# Nanobody design against a viral tail assembly chaperone

Target, a tail assembly chaperone from a viral metagenome: MEGKNRPHPEKLGTEMVRPEVGVELGGKVRRLRMDLNAMCCFQEVTGKNLFDSEVASSISRGMTPADLRALLWACLVHEDKKLTIEQVGGWIGSDNMLEVAQGLSGAFANSMPPPEDTDPKG

Starting nanobody: QVQLQESGGGLVQAGGSLRLSCAASGRTSRINAIGWYRQAPGKERELVATIVIGIFSLYADSVRGRFTIARDNAKNTVYLQMNSLNPEDTAVYYCNAAVVLRRYFGPENYWGQGTQVTVSS

Predicted starting complex, target first:
Amino acid sequence: MEGKNRPHPEKLGTEMVRPEVGVELGGKVRRLRMDLNAMCCFQEVTGKNLFDSEVASSISRGMTPADLRALLWACLVHEDKKLTIEQVGGWIGSDNMLEVAQGLSGAFANSMPPPEDTDPKG
Amino acid sequence: QVQLQESGGGLVQAGGSLRLSCAASGRTSRINAIGWYRQAPGKERELVATIVIGIFSLYADSVRGRFTIARDNAKNTVYLQMNSLNPEDTAVYYCNAAVVLRRYFGPENYWGQGTQVTVSS
């Protein structure tokens, strides 16, 4: 009967609060951030520019394991620059692939700018 | 808020093919990832294939090259084409949708009821 420390009141002011998506990796919860720096880190190690439409199409049809671990690593660099891609790859397995995919999806959603200009909408 | 309905499972001989379908209904506009997981008797549930919408698709190593996931946005349906099936693919296959209801909070998971795939040798 736990599950009770949740409520992050959605309208609690958006001042400086931006909770990040966490994924348990390597024995602790690590927060993922998919920002421009992460995209650059990914390109540096894979040679792939995620803004390139051909790269995006190829990944959308199926990301390789090497690209998956590189993307996950790139999303962790903001929190720990000493992590290696090999360490991160060692944390990914069949038992946590759901959480990894969900975490990357959430980090992508967080990377999109919210519509800041308040449109009058009903 | 999201309902998932699987279909297409059944019995097939080794080397054969099946196509699974998962129709999503309800508040589908907030689905961030949709795909397939499976659970064989006595084993943990494992990823088969998922589409992280707008970013990539991901496959388990054991199915890469044999299975293909595809999404039809107009019908809110995801398909799993399974070729070259072998007995180790025998499992209950579950559709999963990860839905982000609030920005900056983790997704909620919605699961279908599962469809049995049995591959006989």

The site was largely helical. Binder CDR2 set F56 among hydrophobic target residues I59, M63, L71 and L104, while binder S57 paired with the neighbouring target backbone. Framework residues covered target M97 and L98, CDR1 met target S105, and CDR3 reached target R18, P19 and Q102.

Numbering is sequential along each chain, not by an antibody scheme, and residues are the binder's unless marked as the target's. All structures and outcomes here are unverified computational predictions.

## Step 1: Y59->D, Y104->W

Applied to the starting design, our first reference, these changes were predicted to harm binding. Y59 in CDR2 had rested against target G62, and Y104 in CDR3 against target R18 and P19. Aspartate replaced an aromatic surface with a charge, a possible cost, but the variant could not be placed reliably.

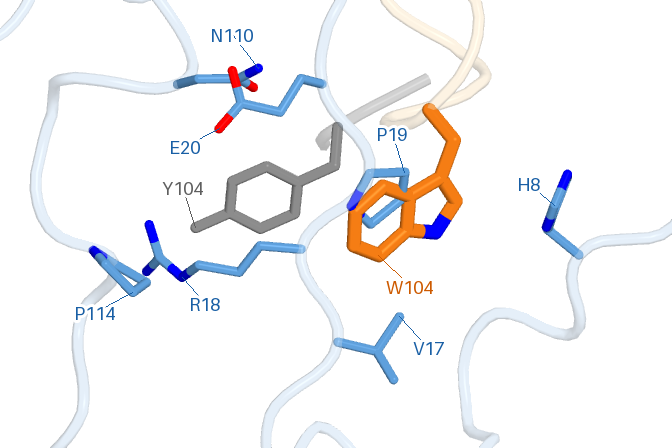
Y104->W overlaid on the reference pose near target R18 and P19, with the old side chain gray, the new one orange and target residues blue. In every panel, a dashed line is a polar contact in that particular model; the text counts only contacts that most of the models share.

## Step 2: V52->L, G54->A

For this variant, expected binding was weaker than the reference's. In CDR2, V52 had contacted target S105, and G54 had grazed target F108. The new pose was uncertain, but both side chains grew, suggesting limited room beside this helix.

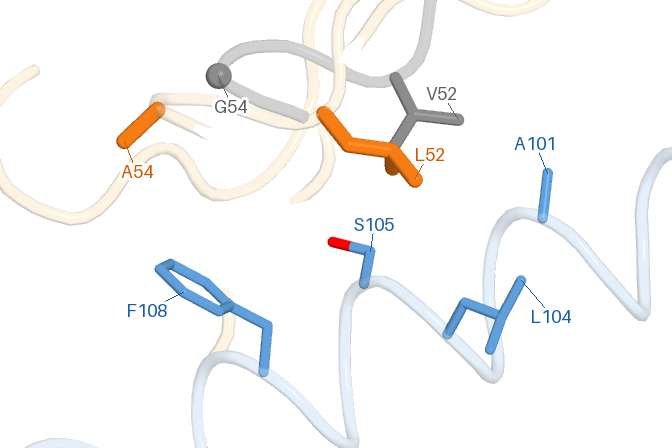
V52->L and G54->A beside target S105 and F108.

## Step 3: N32->F, L58->N, Y104->W

With these changes, the modelled interaction suffered. N32 had hydrogen-bonded to target S105, and L58 had lain against target L68 and M97. No dependable pose emerged, though a ring at a polar contact and an amide at a hydrophobic one were both plausible mismatches.

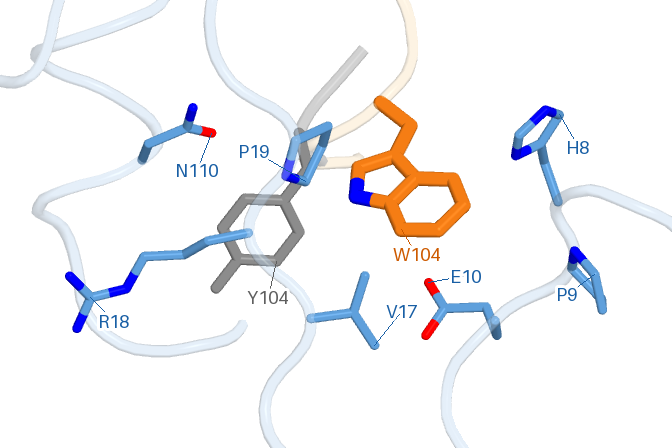
Y104->W near target R18, P19 and N110.

## Step 4: S57->L, L58->V, N109->H

Together, these changes were predicted to be detrimental, and the binder's placement became unclear. Leucine lacked the hydroxyl that S57 had offered the backbone of target S60. Valine shortened a hydrophobic contact, and histidine may have disturbed the bond from N109 to target Q102.

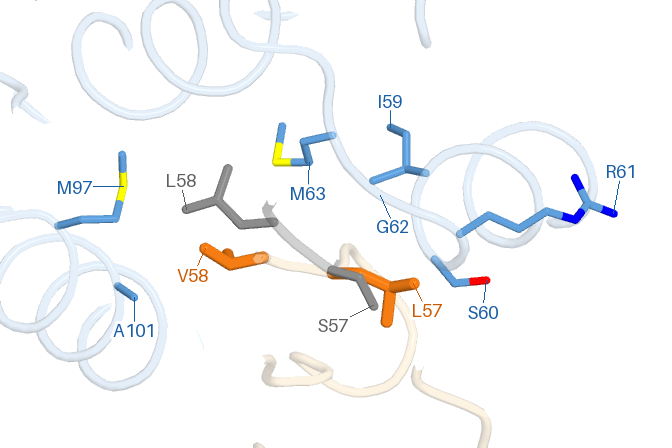
S57->L and L58->V near target S60, M63 and M97.

## Step 5: V52->H, G54->F, I55->K, N109->L

This combination was expected to bind less well than the reference. I55 had leaned on target F108, an unpromising partner for a charged residue, and leucine could not reproduce N109's hydrogen bond. Crowding at 52 and 54 was also possible, but the new contacts were unresolved.

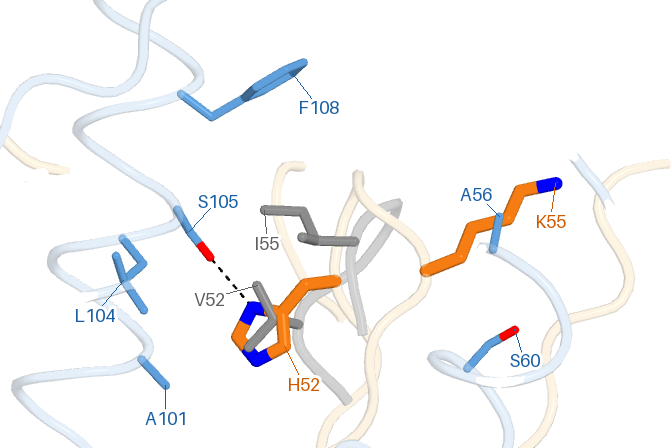
I55->K and V52->H near target S105 and F108.

## Step 6: V52->Q, I55->Y, S57->Q

With these CDR2 changes, the predicted interaction weakened, leaving no trustworthy pose. Polar groups entered the previously nonpolar side chains facing target S105 and F108. Glutamine was perhaps too long to mimic serine's bond to target S60.

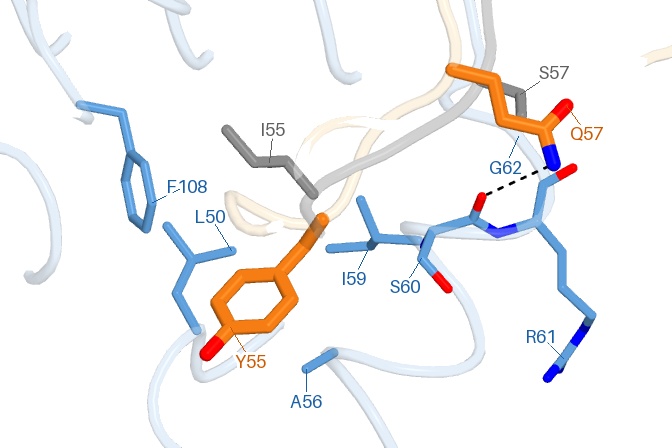
S57->Q and I55->Y near target I59, S60 and F108.

## Step 7: F56->Y, Y104->N, F105->D, P107->I

This set was predicted to impair binding. F56 had occupied a hydrophobic hollow, where burying a hydroxyl could be costly. P107 had met target Q102, while F105 had no consistent partner. With several changes and an uncertain pose, the cause remained open.

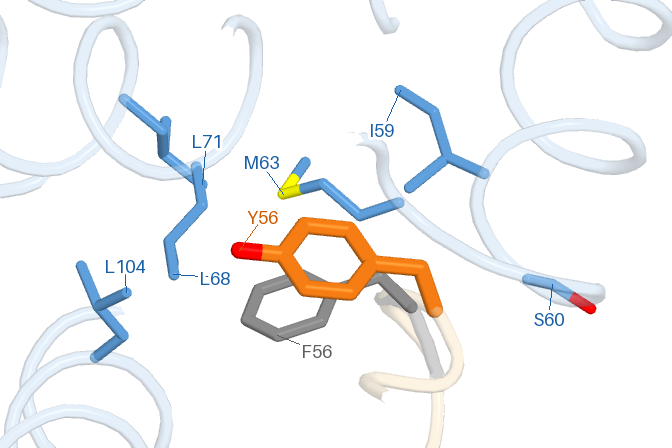
F56->Y overlaid on the reference pose among target I59, M63, L71 and L104.

## Step 8: R103->N, Y104->H

For this CDR3 pair, expected binding fell below the reference's. R103 had only brushed target N110. Histidine may have covered target R18 and P19 less well than tyrosine, although no reliable structure supported this.

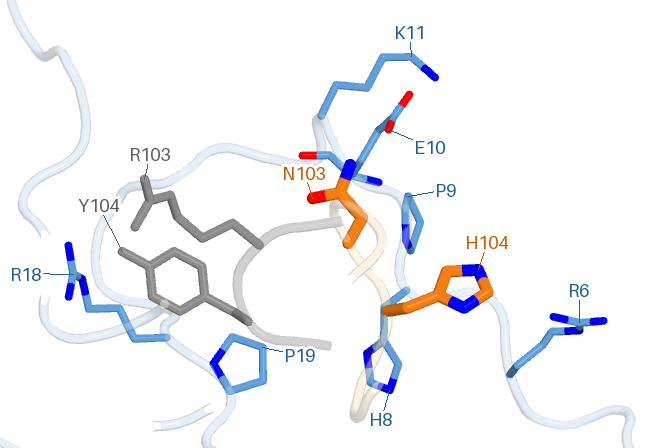
Y104->H and R103->N overlaid on the reference pose near target R18 and P19.

## Step 9: R103->H, F105->A

The computed interaction with this variant suffered, and its pose was doubtful. Neither original residue had made substantial contact with the target, so the contacts did not explain the result.

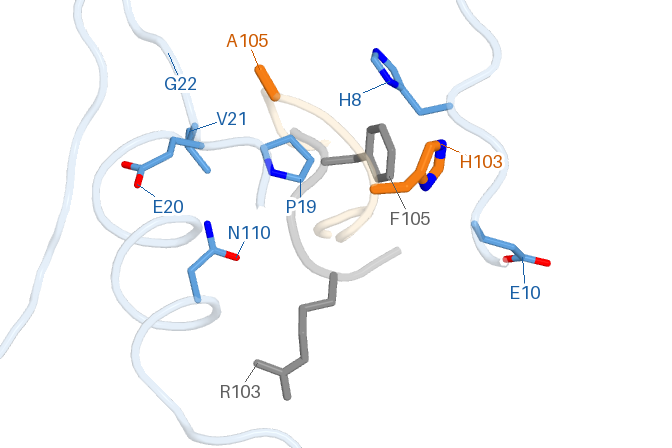
R103->H and F105->A overlaid on the reference pose near target P19 and N110.

## Step 10: A33->V, S57->R, R103->P

These changes were predicted to hurt binding. A33 and R103 had only skimmed target S105 and N110, respectively, whereas S57 had bonded closely to the target backbone. Long, charged arginine may have fitted poorly there, but its position could not be established.

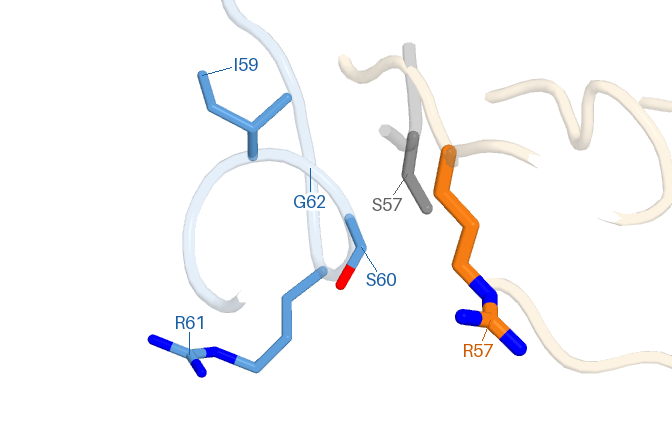
S57->R beside target I59, S60, R61 and G62.

## Step 11: I55->Y, R102->Q, F105->L, N109->Q

For this variant, we expected weaker binding than the reference's. R102 had scarcely reached target E10. Tyrosine again brought a hydroxyl toward target F108, and glutamine lengthened the amide that had bonded to target Q102. Either could have mattered, though the pose was unsettled.

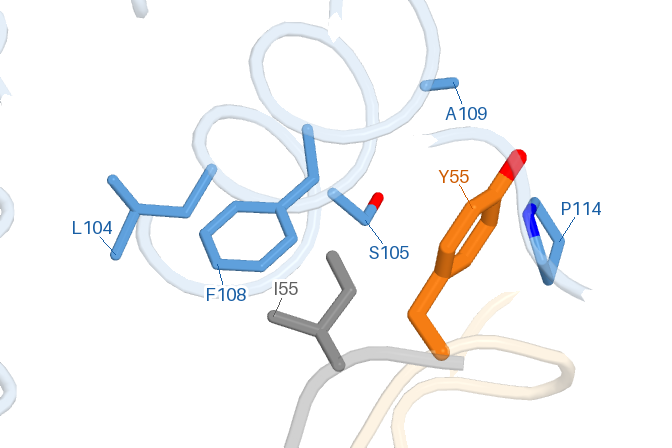
I55->Y near target L104, S105 and F108.

## Step 12: T50->I, Y104->M

With this pair, the modelled interaction deteriorated. T50 had made glancing contact with target A101, and methionine removed the ring beside target P19. Without a credible new pose, the two effects could not be separated.

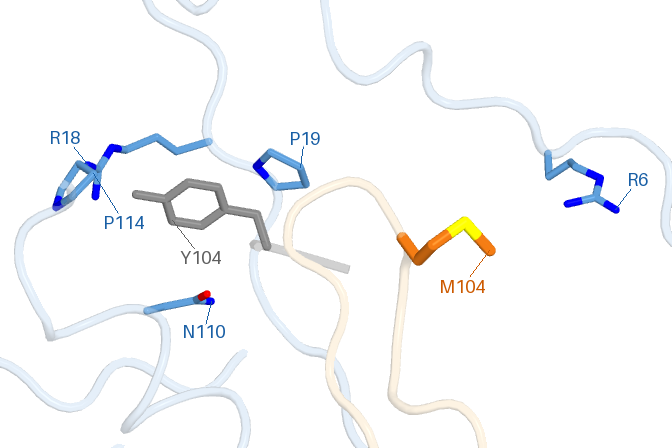
Y104->M overlaid on the reference pose near target R18 and P19.

## Step 13: I55->F, S57->T

These changes were predicted to be highly beneficial, and both were carried into a new reference. Where I55 had met only target F108, F55 also reached target M34, L50, I59 and L71. Its ring probably filled this hydrophobic pocket without the polarity of tyrosine or lysine.

T57 kept the backbone pairing with target I59 and M63. It lost that pairing with target S60 but retained the side-chain bond, consistent with a preference for a short hydroxyl-bearing residue. P107 also gained contact with target G106. Neither change was tested alone.

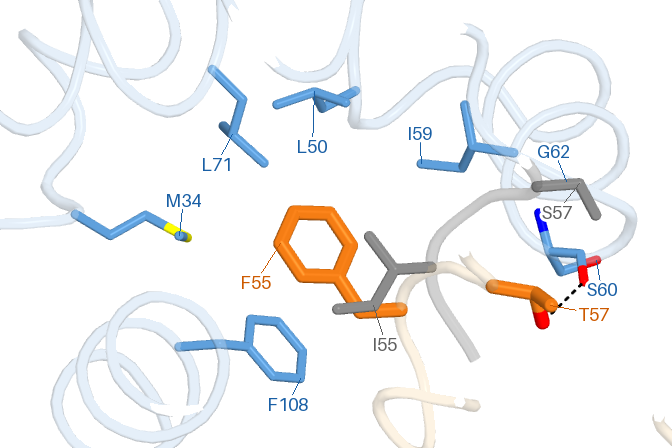
I55->F and S57->T among target M34, L50, I59, S60, L71 and F108.

## Step 14: S29->A, G54->F

For this pair, expected binding was far weaker than the reference's, and neither change was kept. S29 in CDR1 had hydrogen-bonded to target D119, whereas alanine merely grazed target P115. F54 engaged target F108, but the pose shifted. Despite added contacts with target A101 and S105, both F55 and T57 lost target I59, and L47 lost target M97. Bulk at 54 may have displaced CDR2, although the missing serine bonds could also have contributed.

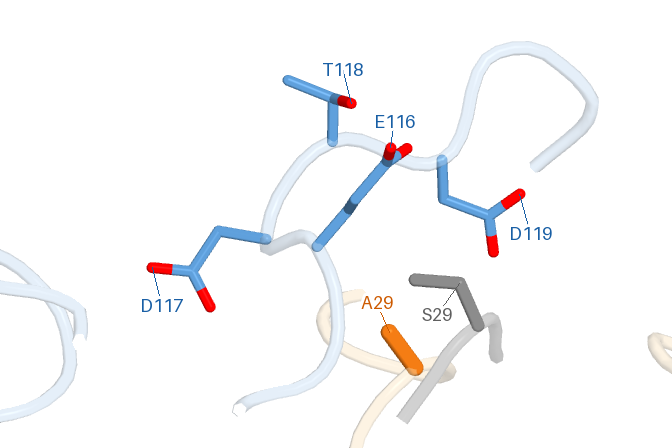
S29->A near target D117, T118 and D119.

## Step 15: A33->V, Y104->G, F105->I

With these changes, the predicted interaction benefited, and the variant became the reference. Y104 had contacted target M16, P19 and N110, and F105 target E15 and M16. In a shifted pose, G104 formed backbone hydrogen bonds with target E20 and G22, while I105 settled against target G22 and V29. Glycine's flexibility plausibly let CDR3 align with this strand.

V33 met target A101, N96 met target L98, and A98 and V99 engaged target Q102. Y37 lost target L98, and P107 lost target G106. A33->V had also appeared in the rejected step 10, a reminder that each outcome belonged to the whole combination.

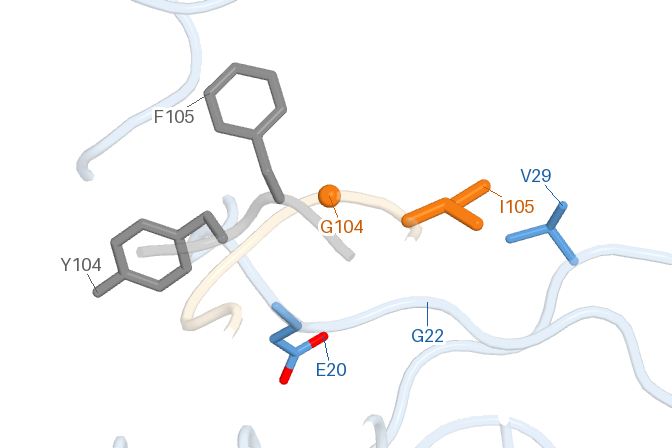
Y104->G and F105->I near target E20, G22 and V29, with the previous binder overlaid on the new pose.

## Step 16: R30->S, N32->G, R103->S, P107->G

This set was predicted to help binding and was carried forward. Position 30 had no stable contact before or after. G32 bonded to target S105 through its backbone, replacing asparagine's side-chain bond. S103 touched target P19 more lightly than arginine had, and position 107 remained marginal near target Q102.

Elsewhere, Y37 regained target L98, L101 reached target V21, and L58 exchanged target M97 for target M63. Smaller residues may have let the loops settle, but the changed positions' own contacts did not explain the gain.

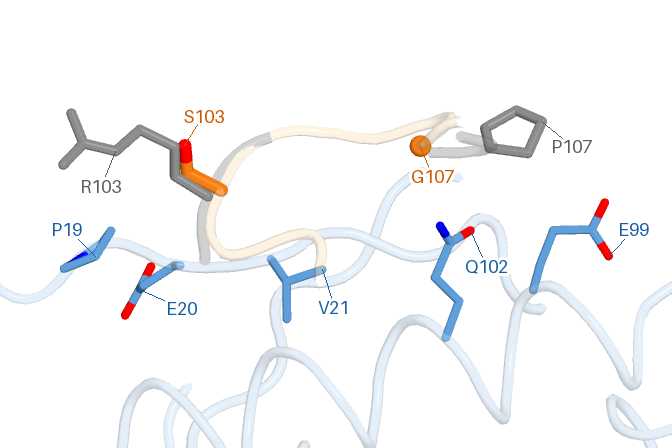
R103->S and P107->G near target P19, V21 and Q102.

## What this target wants from a binder

The best design came from step 16 and was predicted to bind far better than the start: QVQLQESGGGLVQAGGSLRLSCAASGRTSSIGVIGWYRQAPGKERELVATIVIGFFTLYADSVRGRFTIARDNAKNTVYLQMNSLNPEDTAVYYCNAAVVLRSGIGGENYWGQGTQVTVSS

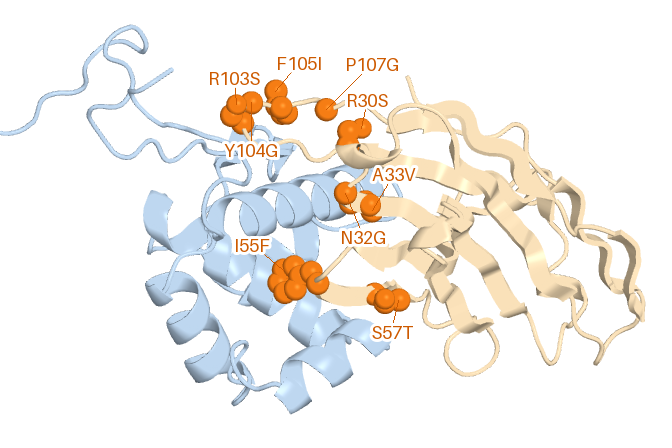
The final complex, with the target pale blue, the binder pale orange and side chains that differ from the start as orange spheres.

The predictions favored a hydrophobic CDR2 anchor, with phenylalanines at 55 and 56 against target I59, L71 and their neighbours, and L58 alongside. They favored a short hydroxyl-bearing residue at 57, where the two backbones paired. Framework aromatics Y37 and W111 covered target L98.

In CDR3, the favored combination put glycine at 104 against the backbone of target E20 and G22, and isoleucine at 105 against target V29. R102 bonded to target A109 and N110, while binder backbone groups served target Q102 and S105.

The predictions disfavored variants with polar groups at 55 or 56, long side chains at 57, or extra bulk at 52 and 54. Because every change came with others, these preferences remained inferences from combinations.